Fitting a nanobody to a DUF3052 domain-containing protein

This site on a DUF3052 domain-containing protein poses a mixed chemical problem. A tryptophan lies among charged helical residues, beside strands bearing leucine, valine and methionine. A binder must cover nonpolar surface while leaving the nearby charges access to water or a polar partner.

Target sequence: MDASVIKKLQFKSGTKAAVLNAPPGYVDESIPVSESLTGAAGQSLDFVQVFVRNAGDLARVIPEVQKALKHDGLLWISYPKGSSKVKTDLNRDILWKEMEQYHLLGVSLVSIDETWSAMRFRPADKVGSSP

Starting nanobody sequence: ELQLVESGGGLVQAGGSLTVSCAASGRTSGIYAMGWSRQAPGKERELVAGIGRSGRLYYADTVKGRFTISRDNAKNTLYLQMNSLKPEDTAMYYCAAIAFKSDDLLEIYWGQGTQVTVSG

Modelled complex:
């Protein structure tokens, strides 16, 4: 995760963070993040980024993320771009729709690299609280 | 660019009913969700009701059973039917939409609001 990506994802120094299922080389020693949710019970994390390739990945991981992440903490879901050659049943529209069942609404979209996009999700009750 | 214009606000007595409307115009094809938020003086704005692209509905606990959100896709118009109104429902009601501004930019759009005042 380089400086440009850190800024796009609103990642701050001192953040309690996890990055899950990242591609090789994304997480390095310069960025202090966990690669698992172990020890994060009680909604203690400020930031979670999850890399997913399909809708099944969401069903496995999102309930556990909701236990670990603070209410309205930074949640980013990274998924393959349509322009990549990665086979997936996800795209921007499908991801947005699939997350509704968890009462999470997509509110920002950024490019991570030529393969991955990331969408920020917020709890539905928080989306209308700030103009 | 996407524009949202609310209408239908006004003064109503407690126990009464009122419908507010939101007309969406401009770039409406990129809308993922629409909803209603409200803000009373001295309070934070809160999401009251929402409807997603799939038709999935959201209601705040304070309005469940009294408020109904609906959408007319042919008219690009969002409605909020408010029944059994209470003085605590008094607020400025804002239409909101989550939509793409560009291929890589997703934003929340707001209307200017319509005032609902519940007396008695």
């Amino acid at each position: 995760m380089d400086a440009s990506v850190i800024k796009k994802l609103q990642f701050k120094s001192g953040t309690k963070a996890a990055v899950l299922n990242a591609p090789p080389g994304y997480v390095d020693e310069s960025i202090p993040v966990s690669e698992s949710l172990t020890g994060a019970a009680g909604q203690s994390l400020d930031f979670v980024q999850v890399f997913v390739r399909n809708a099944g990945d969401l069903a496995r991981v999102i309930p556990e993320v909701q236990k670990a992440l603070k209410h309205d903490g930074l949640l980013w879901i990274s998924y393959p771009k349509g322009s990549s050659k990665v086979k997936t049943d996800l795209n921007r529209d499908i991801l947005w729709k699939e997350m509704e069942q968890y009462h999470l609404l997509g509110v920002s979209l950024v490019s991570i690299d030529e393969t991955w996009s990331a969408m920020r999700f917020r709890p539905a009750d928080k989306v209308g609280s700030s103009p | 660019e996407l524009q949202l214009v609310e209408s239908g606000g006004g003064l109503v007595q407690a126990g009464g009913s009122l419908t507010v409307s939101c007309a969406a115009s401009g770039r409406t094809s990129g809308i993922y969700a629409m909803g209603w938020s409200r803000q009373a003086p001295g309070k934070e704005r809160e999401l009251v009701a929402g409807i997603g692209r799939s038709g999935r509905l959201y209601y705040a606990d304070t309005v469940k059973g009294r408020f109904t959100i609906s959408r007319d896709n042919a008219k690009n118009t969002l409605y909020l039917q408010m029944n059994s109104l209470k003085p605590e429902d008094t607020a400025m009601y804002y239409c909101a939409a989550i939509a793409f501004k560009s291929d890589d930019l997703l934003e929340i759009y707001w209307g200017q609001g319509t005032q609902v005042t519940v007396s008695g």

Every structure and effect on binding here comes from computation, not experiment. Numbering is sequential along each chain, with no antibody scheme. Each round makes one or more replacements in the nanobody and compares the variant with the reference, the best design so far.

Round 1 makes Y58→A in CDR2, which, per the model, probably leaves recognition of the target intact. The tyrosine only grazes target D125, and alanine has no lasting contact, so there seems little to lose in this pose. The starting design remains the reference.

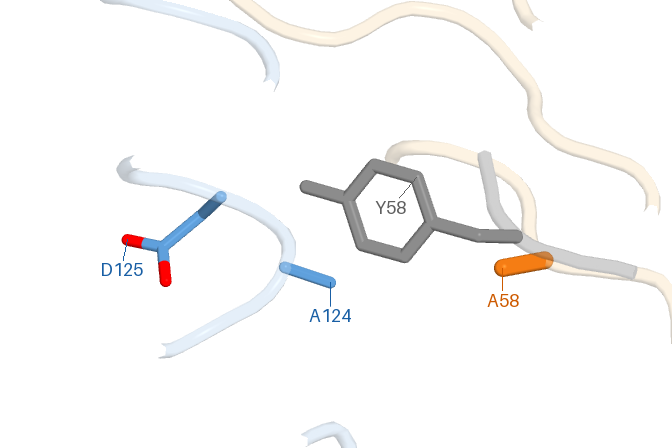
Y58→A near target A124 and D125, with the old side chain gray, the new one orange and target residues blue. Only one of the repeated predictions is pictured each time, with dashes for its possible hydrogen bonds; a bond that most other predictions lack is treated as absent in the text.

In round 2, Y32→W in CDR1 is expected to weaken binding. The tyrosine hydrogen-bonds to target R92 and D93 and rests against both, as well as W96. Tryptophan is bulkier and lacks the hydroxyl, but the variant cannot be placed reliably, so a poor fit is only a guess. Y32 stays.

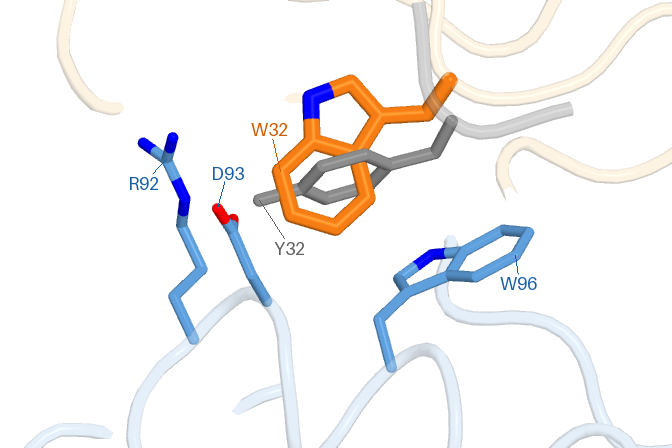
Y32→W with target R92, D93 and W96.

For the round 3 variant, Y32→F + R56→T, predicted binding probably deteriorates sharply. Phenylalanine removes the CDR1 hydroxyl, while threonine in CDR2 replaces an arginine that lies against target E100 and Q101 and forms a salt bridge with E100. No trustworthy pose emerges, and the loss cannot be assigned to either replacement. Neither is kept.

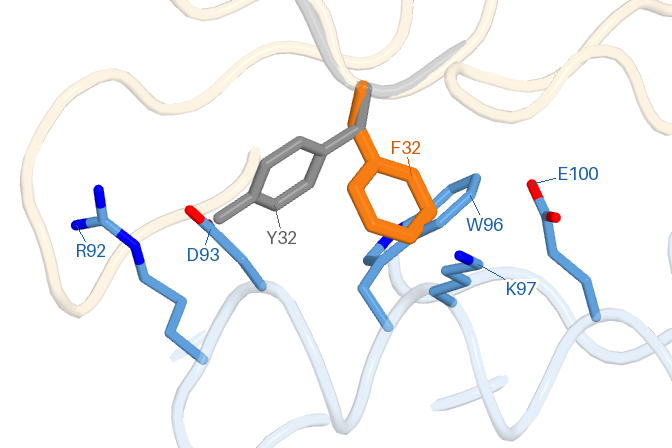
Y32→F, with the variant laid onto the earlier design's pose, beside target R92, D93, W96, K97 and E100.

In round 4, G52→T in CDR2 is predicted to help binding greatly. Glycine scarcely reaches target E100, whereas threonine sits against W96 and E100 and hydrogen-bonds to the glutamate. A small hydroxyl-bearing side chain plausibly suits a spot where a ring and a carboxylate meet. Elsewhere, binder I98 gains contact with target V127, binder L47 leaves target A124, and binder R53 loses its salt bridge to target D93. This variant becomes the reference.

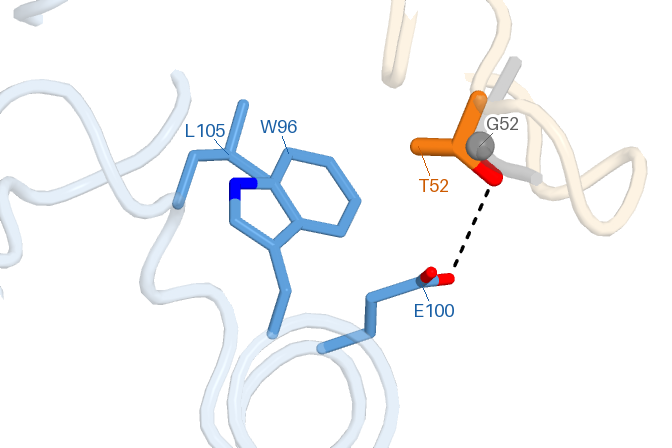
G52→T with target W96, E100 and L105.

Round 5 makes Y32→A, which, per the model, probably enhances recognition. Alanine gives up the hydrogen bonds to target R92 and D93 but still touches W96. In CDR3, F100 gains contact with target W96 and M119, and the backbone hydrogen bond to target R92 passes from binder D103 to S102. Framework R45 loses contact with target S129. The benefit may come from CDR3 settling differently, more than from alanine's own contact. A32 is carried forward.

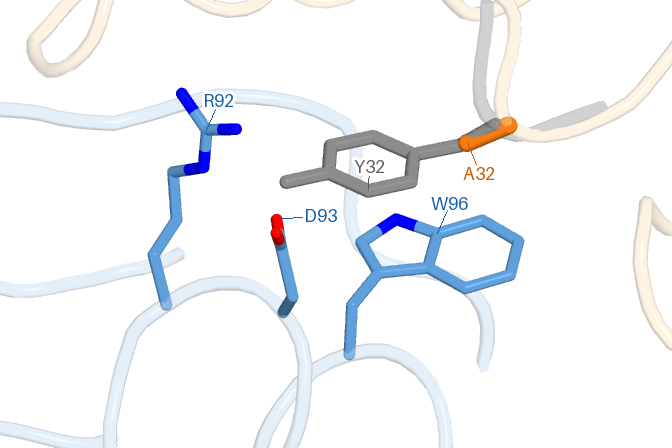
Y32→A with target R92, D93 and W96.

In round 6, Y58→L + I108→F is expected to weaken binding. By now binder Y58 lies against target L105 and A124, and leucine keeps only A124. In CDR3, F108 retains the isoleucine's contact with target V107 and adds V127. Binder R56 trades its salt bridge with target E100 for a hydrogen bond to that residue's backbone and contact with Q101. The losses may outweigh the gains, though neither replacement is tested alone. The reference stands.

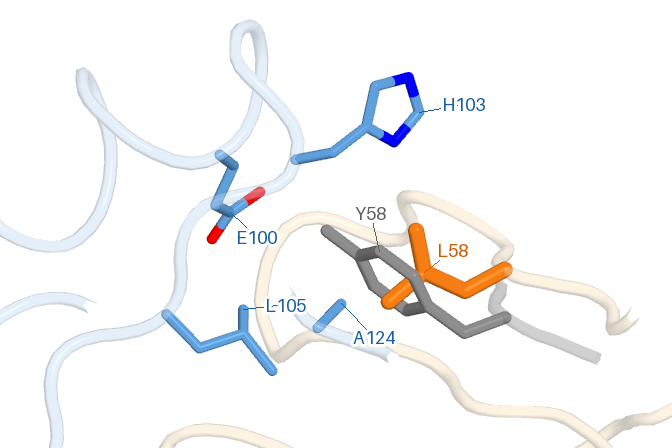
Y58→L with target E100, H103, L105 and A124.

For the round 7 variant, F100→L + S102→R in CDR3, modelled binding probably deteriorates greatly. Binder F100 spans target R92, W96, L109 and M119, while leucine reaches only R92. The new arginine finds no stable partner, and the backbone hydrogen bond to target R92 returns from binder S102 to D103. Lost nonpolar contact is a plausible cause, but added positive charge near R92 could also matter. Both replacements are dropped.

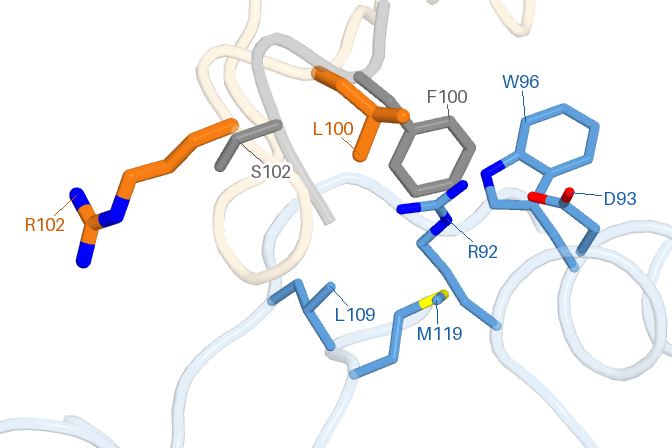
F100→L + S102→R with target R92, D93, W96, L109 and M119.

In round 8, T52→N + I98→P is predicted to hinder binding severely. Binder T52 engages target W96 and E100, and I98 in CDR3 covers target W96, L105 and V127. Asparagine changes the hydrogen-bonding geometry, and proline constrains the backbone. Either could be disruptive, but the variant's pose is too uncertain to say. The reference is unchanged.

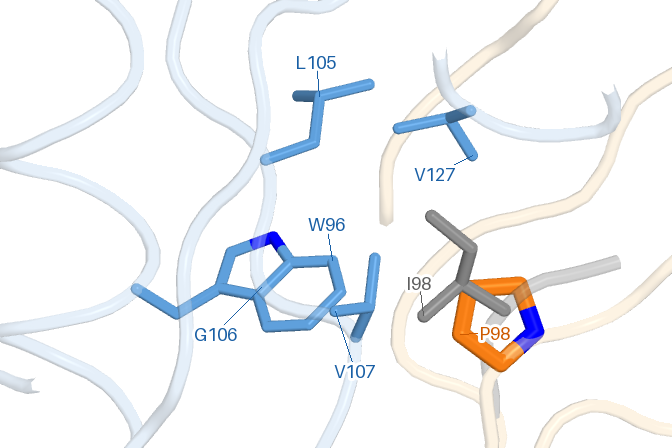
I98→P with target W96, L105, G106, V107 and V127.

Round 9 makes F100→N, which, per the model, probably impairs recognition greatly. Asparagine touches and hydrogen-bonds to target R92 but abandons W96, L109 and M119. Binder I98 also loses target V127, and binder D103 loses its salt bridge to R92. A new hydrogen bond apparently cannot repay the loss of a ring covering this nonpolar patch. F100 stays.

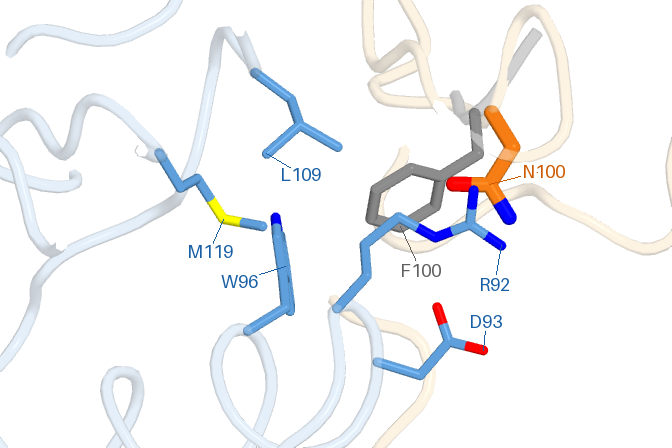
F100→N with target R92, D93, W96, L109 and M119.

In round 10, D103→E in CDR3 is expected to leave binding as is. Both acids form a salt bridge with target R92, whose flexible side chain can presumably accommodate either length. The reference keeps aspartate.

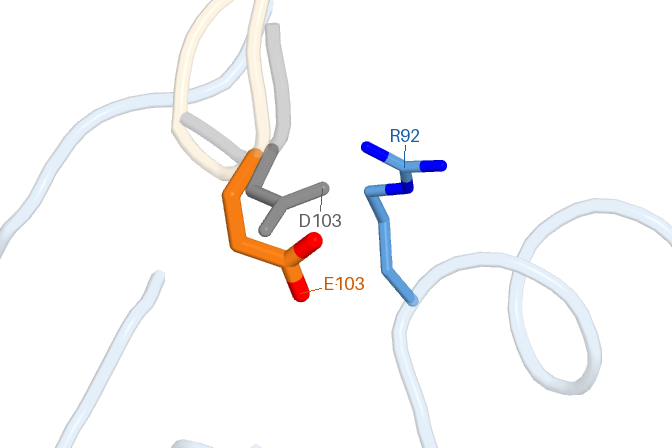
D103→E with target R92.

For the round 11 variant, S54→D + F100→Y, computed binding probably deteriorates steeply. In CDR2, S54 hydrogen-bonds to target E100. Aspartate instead lies against target K97 and forms a salt bridge with it, but brings negative charge close to E100. Binder Y100 keeps target R92 and L109 while losing W96 and M119, and the backbone bond to R92 shifts from binder S102 to D103. Charge repulsion, a poorly accommodated hydroxyl or both may be responsible. Neither replacement is kept.

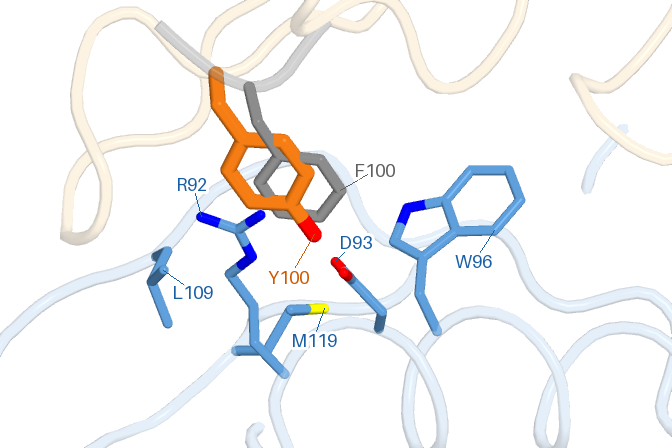
F100→Y with target R92, D93, W96, L109 and M119.

In round 12, R56→N is predicted to be binding-neutral. Arginine's packing and salt bridge with target E100 give way to a hydrogen bond to the same residue, suggesting that a neutral donor serves about as well as a charge here. R56 remains in the reference.

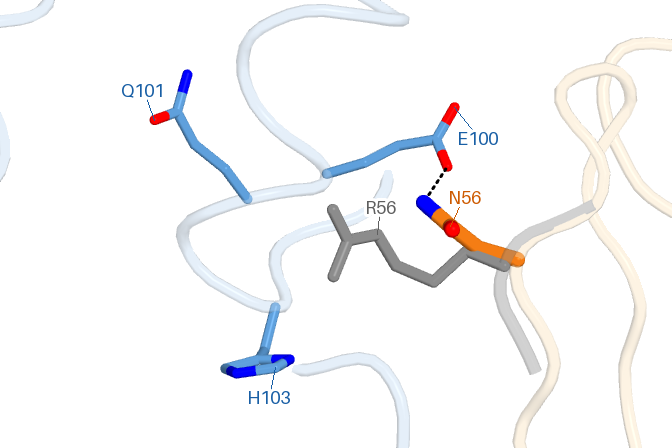
R56→N with target E100, Q101 and H103.

Round 13 makes D103→E + L105→G in CDR3, which, per the model, probably enhances recognition. The salt bridge to target R92 persists, and binder position 105 only brushes target L109 as either leucine or glycine. Since D103→E alone makes little difference to this same reference, the glycine is the likelier source, alone or together with the glutamate. The contacts do not explain the gain. Both replacements enter the reference.

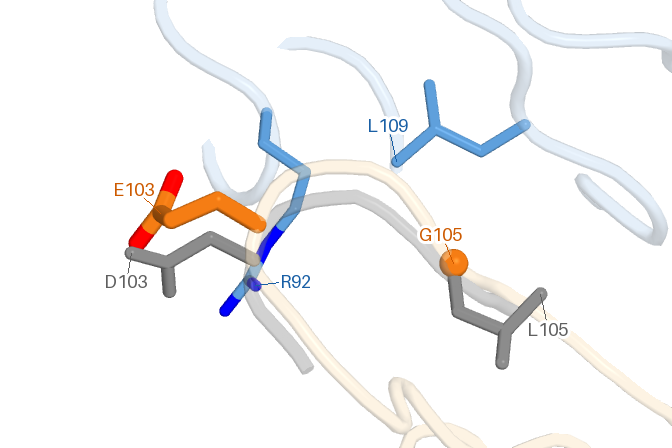
D103→E + L105→G with target R92 and L109.

In round 14, T52→S is expected to leave binding about where it is. Serine no longer packs against target E100 but keeps the hydrogen bond to it and the contact with W96. Binder Y58 gains a hydrogen bond to E100 as binder R56 loses its salt bridge. Threonine's methyl group thus appears dispensable, although T52 is retained.

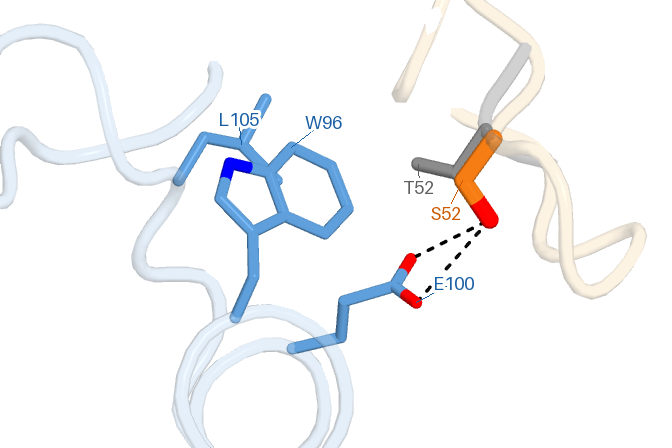
T52→S with target W96, E100 and L105.

For the round 15 variant, A32→F, predicted binding probably persists unchanged. Phenylalanine keeps the contact with target W96 and adds D93, to no evident benefit. A ring is therefore tolerated in this background, and size alone cannot explain the earlier results at this position. A32 stays.

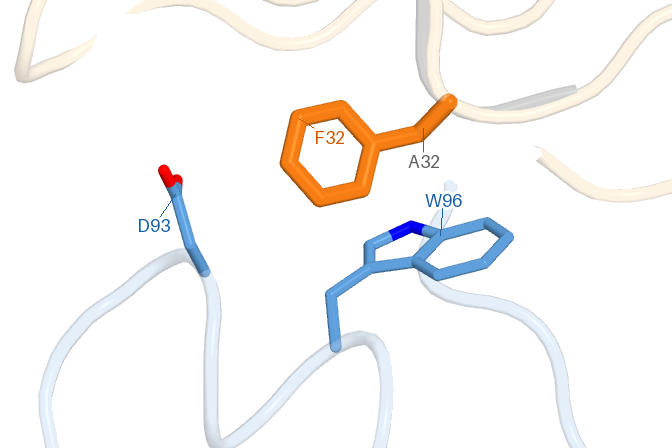
A32→F with target D93 and W96.

The best design of the series is the round 13 variant, which carries Y32→A + G52→T + D103→E + L105→G. Its interface is confidently modelled, and it is predicted to bind far better than the start.

Its sequence: ELQLVESGGGLVQAGGSLTVSCAASGRTSGIAAMGWSRQAPGKERELVAGITRSGRLYYADTVKGRFTISRDNAKNTLYLQMNSLKPEDTAMYYCAAIAFKSEDGLEIYWGQGTQVTVSG

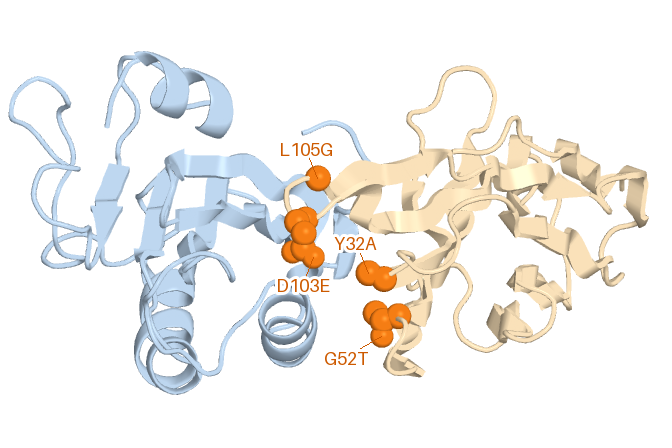
The whole final complex, with the target pale blue, the binder pale orange and the side chains that differ from the start as orange spheres.

For this target, the predictions favor nonpolar cover over W96 and the neighbouring strands. The clearest preference is for phenylalanine at binder position 100, spanning target R92, W96, L109 and M119. Binder I98, L106 and I108 extend that cover with aliphatic side chains, although none is tested alone. Alanine suffices at binder position 32, and glycine is favored at binder position 105, at least alongside E103.

Around this core, the predictions favor polar partners for the target's charges: threonine or serine at binder position 52 to reach target W96 and E100, hydrogen-bond donors at 54 and 56 facing that glutamate, and either acid at 103 facing target R92. They argue against glycine at binder position 52, tryptophan at 32 and asparagine at 100. With less certainty, because these come in pairs with other replacements, they also discourage leucine or tyrosine at 100, proline at 98 and an acid at 54 beside target E100.